# A nanobody against an archaeal KEOPS subunit

The target was a KEOPS complex subunit from an unclassified Candidatus Bathyarchaeota, possibly a single domain of the protein.

Target sequence: MEMEAEILLKYANRREAEAVARAVSPDNVKVPCGLSVETKASGSKVFTTISYSGERVGTFISTIDDLLSCISVAERTFSAIKRSI

Starting nanobody (VHH): QVQLVESGGGLVQAGGSLRLSCAASGFDFDTSIIAWFRRAPGKEREFVAAIRIEYDVRYYTDSVKGRFTISRDHAKNTVSLQMNSLRPEDTAVYYCARTTDSRYIDRPSGYDYWGQGTRVTVSA

The site combined a β-strand of the target, E2 to L9, with a neighbouring helical surface running from V57 to E75. In the starting design, binder R58, Y60 and D62 made backbone hydrogen bonds with target E6, E4 and E2. Binder Y55, V57 and Y59, all in CDR2, lay against hydrophobic side chains, while binder R52 and K65 formed salt bridges with target D65 and E4.

Residues are numbered sequentially along each chain, without an antibody numbering scheme. All structures and outcomes here were computed, and none was measured. Each design was made from the running best, initially the starting nanobody.

## CDR2 between strand and helix

Binder V57→S reduced predicted binding. The valine had rested against target I7 on the strand and L68 on the helix. The serine design could not be placed reliably, so its contacts were unknown, but a smaller, unbranched side chain may have filled this space poorly.

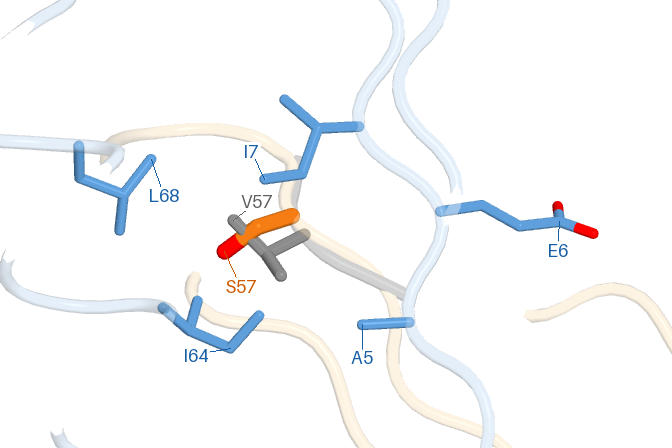
Binder V57→S near target I7, I64 and L68, with the old side chain gray, the new one orange and target residues blue. These views use one predicted model apiece and draw its polar contacts as dashes; the text follows the consensus of the predictions, so the two can differ.

R58→G/Y59→R was predicted to weaken binding greatly. Binder R58 had paired its backbone with target E6, and Y59 had covered target A5, F60 and I64. No dependable binding arrangement emerged for the mutant. Glycine can loosen a strand, and arginine brings charge to a hydrophobic patch, so either mutation could have contributed. The starting nanobody remained the running best.

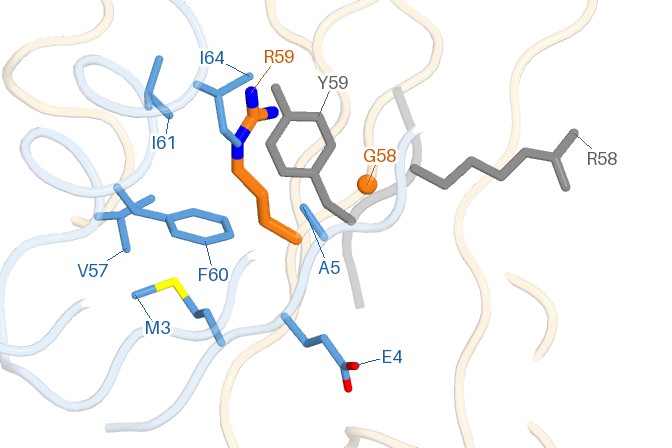
Binder R58→G/Y59→R, with target A5, F60 and I64 among the surrounding residues.

## The margins of CDR2 and CDR3

With R103→M, predicted binding was essentially unchanged. This CDR3 arginine had only grazed target I61, and methionine similarly brushed G58 and I61. Binder I105 also settled against target I61, without a clear benefit. Like every neutral mutation here, R103→M was not carried forward.

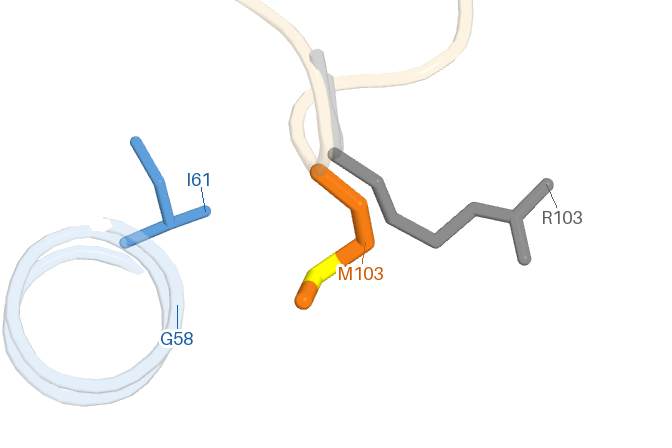
Binder R103→M beside target G58 and I61.

D56→R also left predicted binding about the same. The CDR2 aspartate had skimmed target E6, I7 and L8, and arginine made equally faint contact with E6, L8 and L9. Tolerance of a charge reversal suggested that this side chain had little electrostatic role.

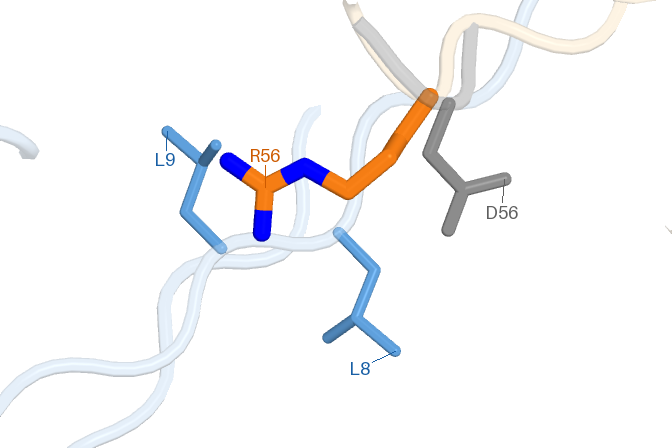
Binder D56→R near target L8 and L9.

D112→A made no appreciable difference to predicted binding. Neither residue at this CDR3 position kept a stable contact with the target, so the lost carboxylate had no evident partner there.

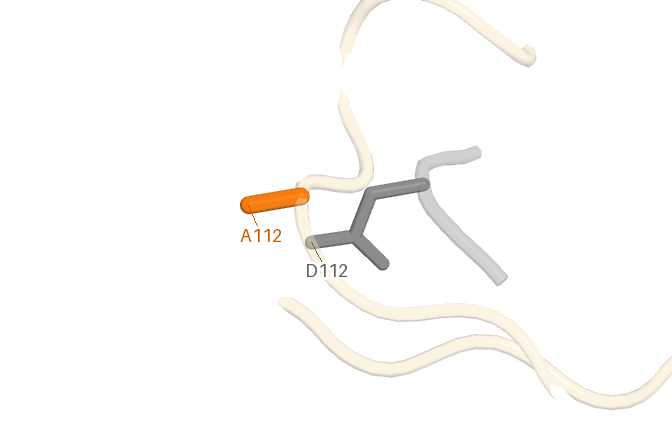
Binder D112→A, with no target residue near enough to be drawn.

D106→V improved predicted binding and became the running best. Both residues at this CDR3 position lay against target M3 and V57. The partners stayed the same, so the likely explanation was chemical: holding a carboxylate against nonpolar side chains costs it favorable interactions with water, whereas valine buries hydrophobic surface without that penalty.

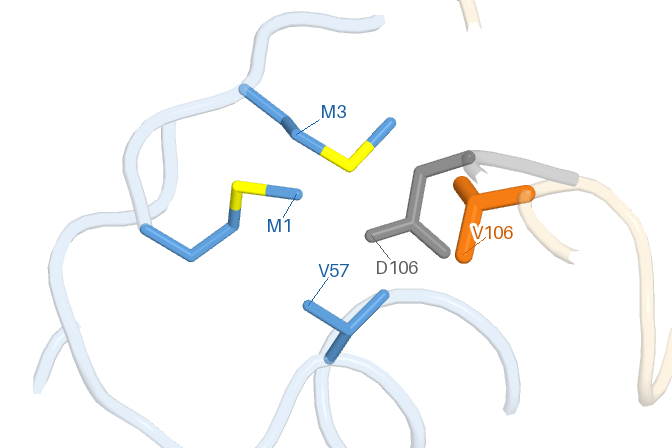
Binder D106→V with target M1, M3 and V57.

## The paired strand and the helix face

Predicted binding was unchanged by R58→K. Lysine preserved both the positive charge and the backbone hydrogen bond to target E6. Because that bond uses main-chain atoms, it did not require arginine.

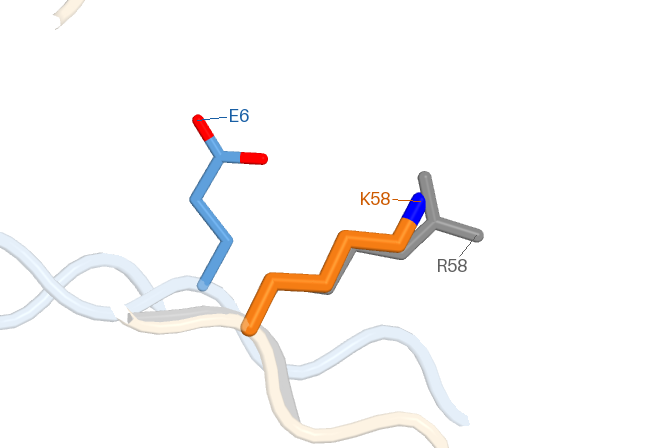
Binder R58→K next to target E6.

I33→V/S102→T was expected to bind about as well as the running best. Position 33, in CDR1, had no lasting target contact with either residue. In CDR3, S102 had hydrogen-bonded to target D65, whereas threonine only brushed I61 and D65. The pair showed no net cost, although the separate effects of its mutations were unresolved.

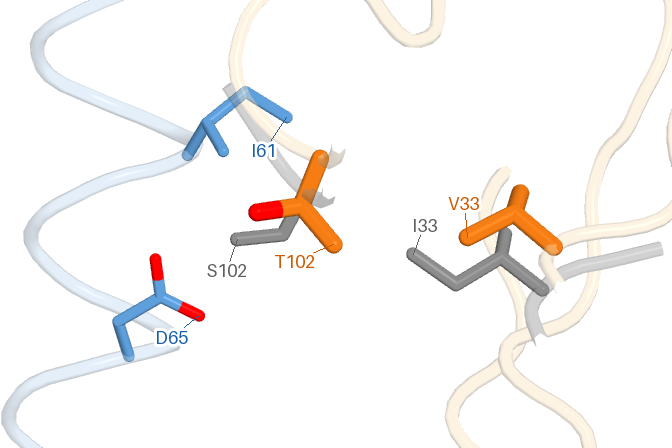
Binder I33→V/S102→T, shown with target I61 and D65.

R103→N had little effect on predicted binding. Asparagine, like arginine, sat at the fringe of target I61. Charged, hydrophobic and neutral polar residues had now performed similarly here, consistent with a peripheral position.

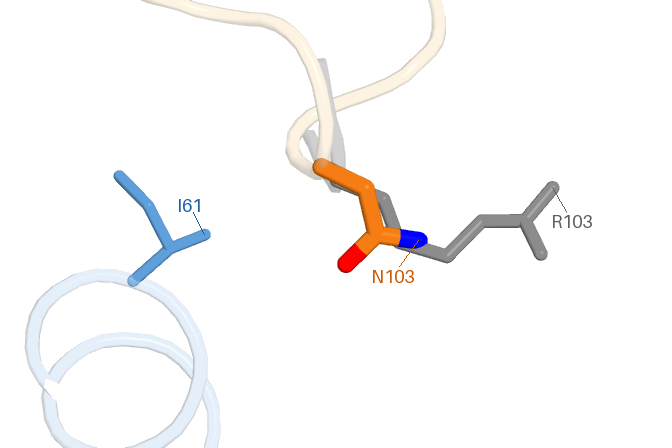
Binder R103→N beside target I61.

Binder V57→N sharply reduced predicted binding. Valine's fit against target I7 and L68 gave way to a design whose placement was too uncertain to interpret. Asparagine branches farther from the backbone and ends in a strongly polar amide, so both its shape and its chemistry may have been unsuitable.

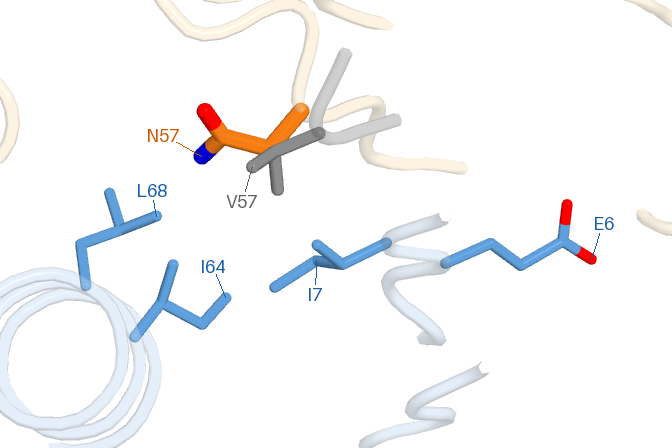
Binder V57→N among target E6, I7, I64 and L68.

## In and around the CDR loops

I34→M/T100→S left predicted binding where it was. These positions, in CDR1 and CDR3 respectively, made no persistent contact with the target before or after mutation, which probably explained their tolerance of conservative changes.

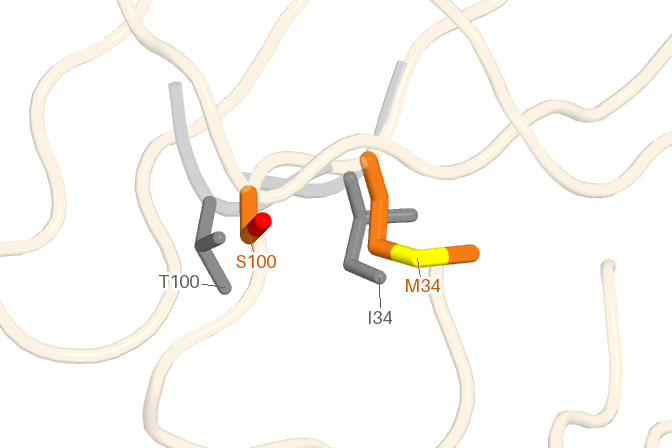
Binder I34→M/T100→S, with no target residue within drawing range.

V57→I/S102→T was expected to be a weaker binder and was dropped. Isoleucine kept valine's contacts with target I7 and L68 and also reached I64, while T102 lost serine's hydrogen bond to target D65 and only skimmed the helix. Crowding at binder position 57, the change at 102, or both could have been responsible.

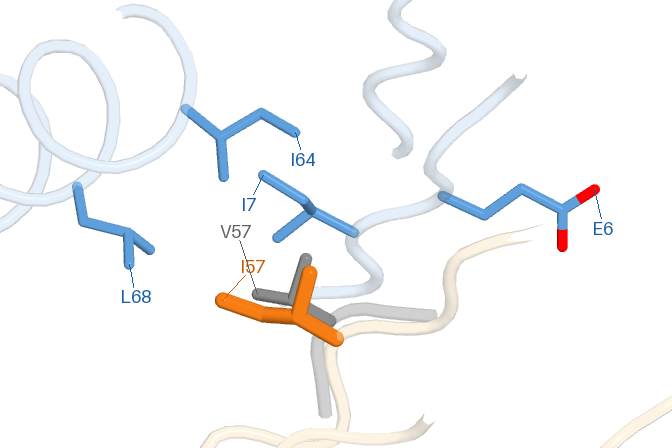
Binder V57→I among target E6, I7, I64 and L68.

For Y55→W/D56→H, predicted binding was about level with the running best. Tryptophan retained tyrosine's contact with target L68 and extended to I71. Histidine, like aspartate, hardly engaged the target strand, and binder R58 gained a salt bridge to target E6. The added contacts brought no evident advantage.

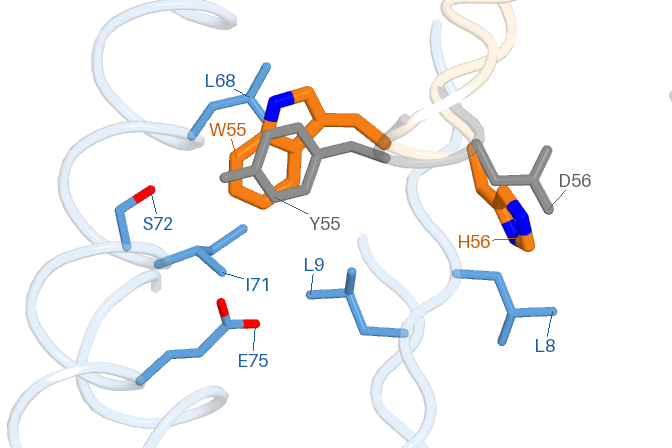
Binder Y55→W/D56→H near target L8, L9, L68, I71 and E75.

R58→W was predicted neither to strengthen nor to weaken binding. The backbone hydrogen bond to target E6 survived, the indole lay across target E6, I7 and L8, and binder D56 gained a backbone bond to L8. The similar results for arginine, lysine and tryptophan suggested that position 58 contributed mainly through its backbone.

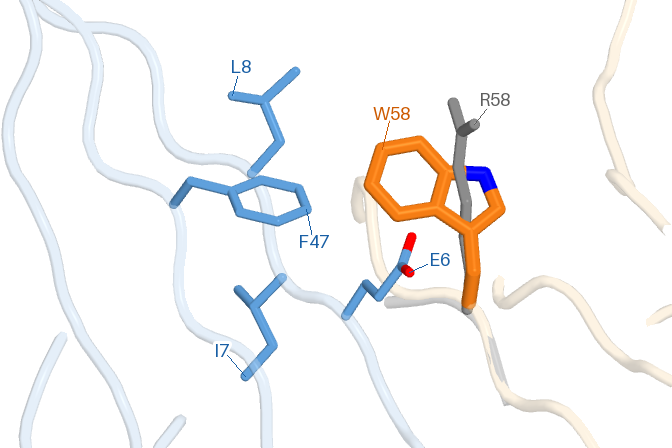
Binder R58→W with the target's E6, I7, L8 and F47.

## Along the target strand

Binder V57→T was predicted to strengthen binding, and it joined D106→V in the running best. Threonine stayed against target I7 but gave up valine's contact with L68. Nearby, binder Y55 gained contacts with target L9 and I71 and a hydrogen bond to E75.

Threonine is β-branched and nearly the size of valine, with a hydroxyl in place of one methyl group. Alongside the serine, asparagine and isoleucine designs, this suggested a preference for a compact, branched shape. Its advantage over valine may have come indirectly, through the seating of Y55.

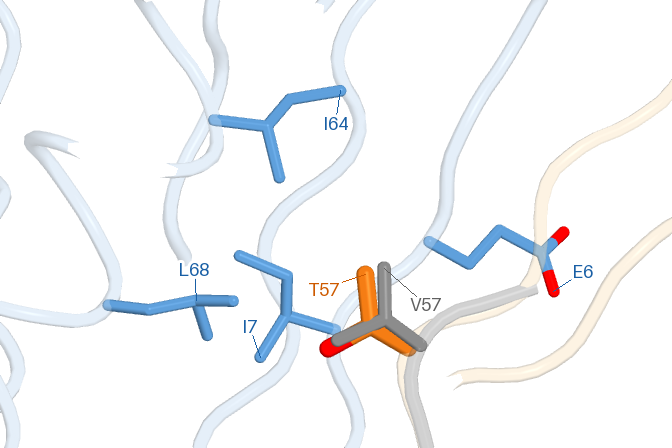
Binder V57→T among target E6, I7, I64 and L68.

D56→E/V106→L improved predicted binding, and both mutations were carried forward. Glutamate kept the backbone hydrogen bond that D56 now made with target L8, and leucine kept valine's partners, target M3 and V57. The longer leucine may have filled that hydrophobic patch more fully, but neither mutation was tested alone, so the gain belonged to the pair.

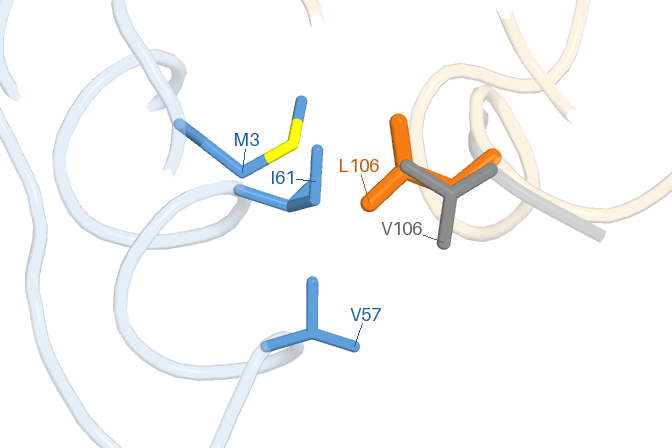
Binder V106→L beside target M3, V57 and I61.

## Acidic residues on the helix

S102→T on its own greatly reduced predicted binding and was not kept. Threonine retained serine's hydrogen bond to target D65. Elsewhere, however, binder Y55 lost its packing against target I71 and E75, and binder R58 lost its contact with target L8. The extra methyl group may have shifted how the nanobody sat. Since the same mutation had been tolerated alongside I33→V in an earlier design, its cost appeared to depend on the surrounding sequence.

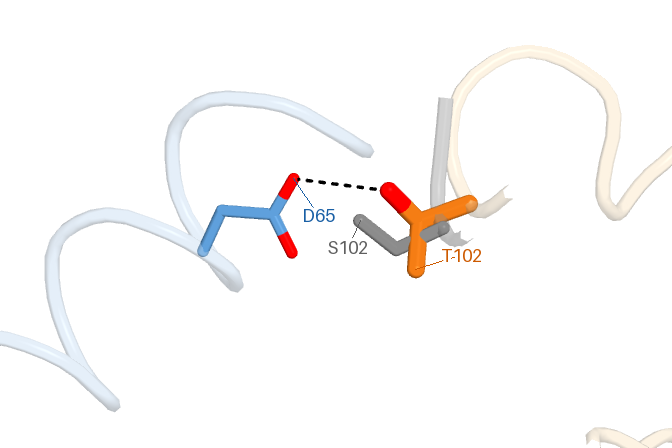
Binder S102→T next to target D65.

Y55→R left predicted binding roughly unchanged. Tyrosine had lain against target L9, L68, I71 and E75 and hydrogen-bonded to E75. Arginine replaced these interactions with a salt bridge to E75, so charge pairing may have offset the lost packing. The running best kept its tyrosine.

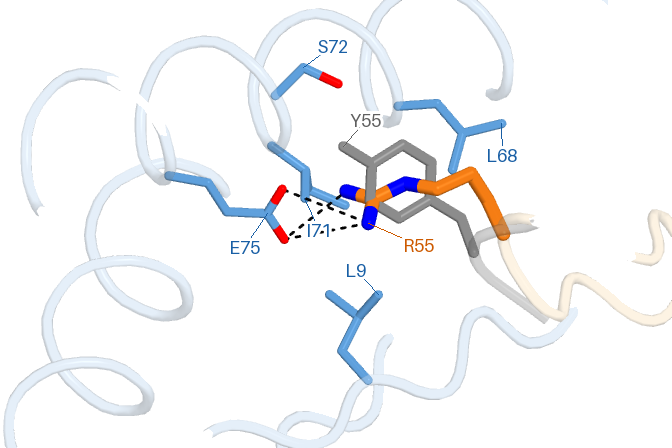
Binder Y55→R near target L9, L68, I71 and E75.

## The whole interface

The best design overall carried D56→E/V57→T/D106→L. It was expected to be a much stronger binder than the starting nanobody, although confidence in its modelled interface was only moderate.

Final sequence: QVQLVESGGGLVQAGGSLRLSCAASGFDFDTSIIAWFRRAPGKEREFVAAIRIEYETRYYTDSVKGRFTISRDHAKNTVSLQMNSLRPEDTAVYYCARTTDSRYILRPSGYDYWGQGTRVTVSA

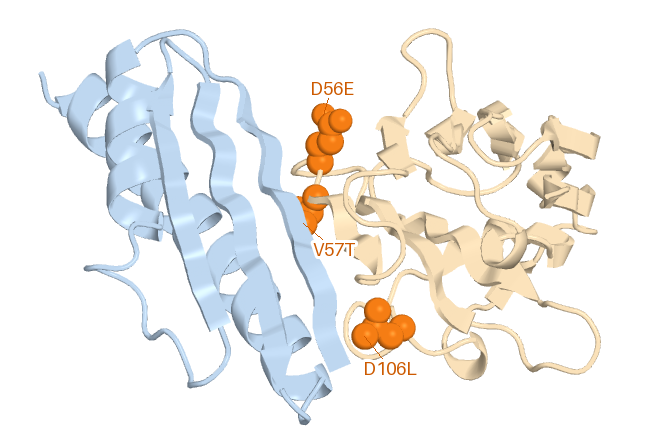
The final complex, with the target pale blue, the binder pale orange and side chains that differ from the start as orange spheres.

The predictions favored a binder that paired with the target strand through the backbones of positions 56, 58, 60 and 62. Side chains at 56 and 58 could vary widely, whereas position 57 was selective and did best with compact, β-branched threonine, followed by valine. Binder Y59 covered the hydrophobic surface between strand and helix, and position 55 accepted either an aromatic ring against the helix or an arginine paired with target E75.

In CDR3, the predictions favored an aliphatic residue at 106 against target M3 and V57, supported by binder F47 on target M3 and binder I105 on target I61. The best design also kept binder R52 and S102 as polar partners for target D65, and binder K65 for target E4, although R52 and K65 were never varied.

The choices to avoid, according to the predictions, were serine or asparagine at binder position 57, aspartate at 106, the pairs R58→G/Y59→R and V57→I/S102→T, and threonine at 102 in the final sequence. The mutations tried at positions 33, 34, 100, 103 and 112, which had little or no contact with the target, offered no predicted gain.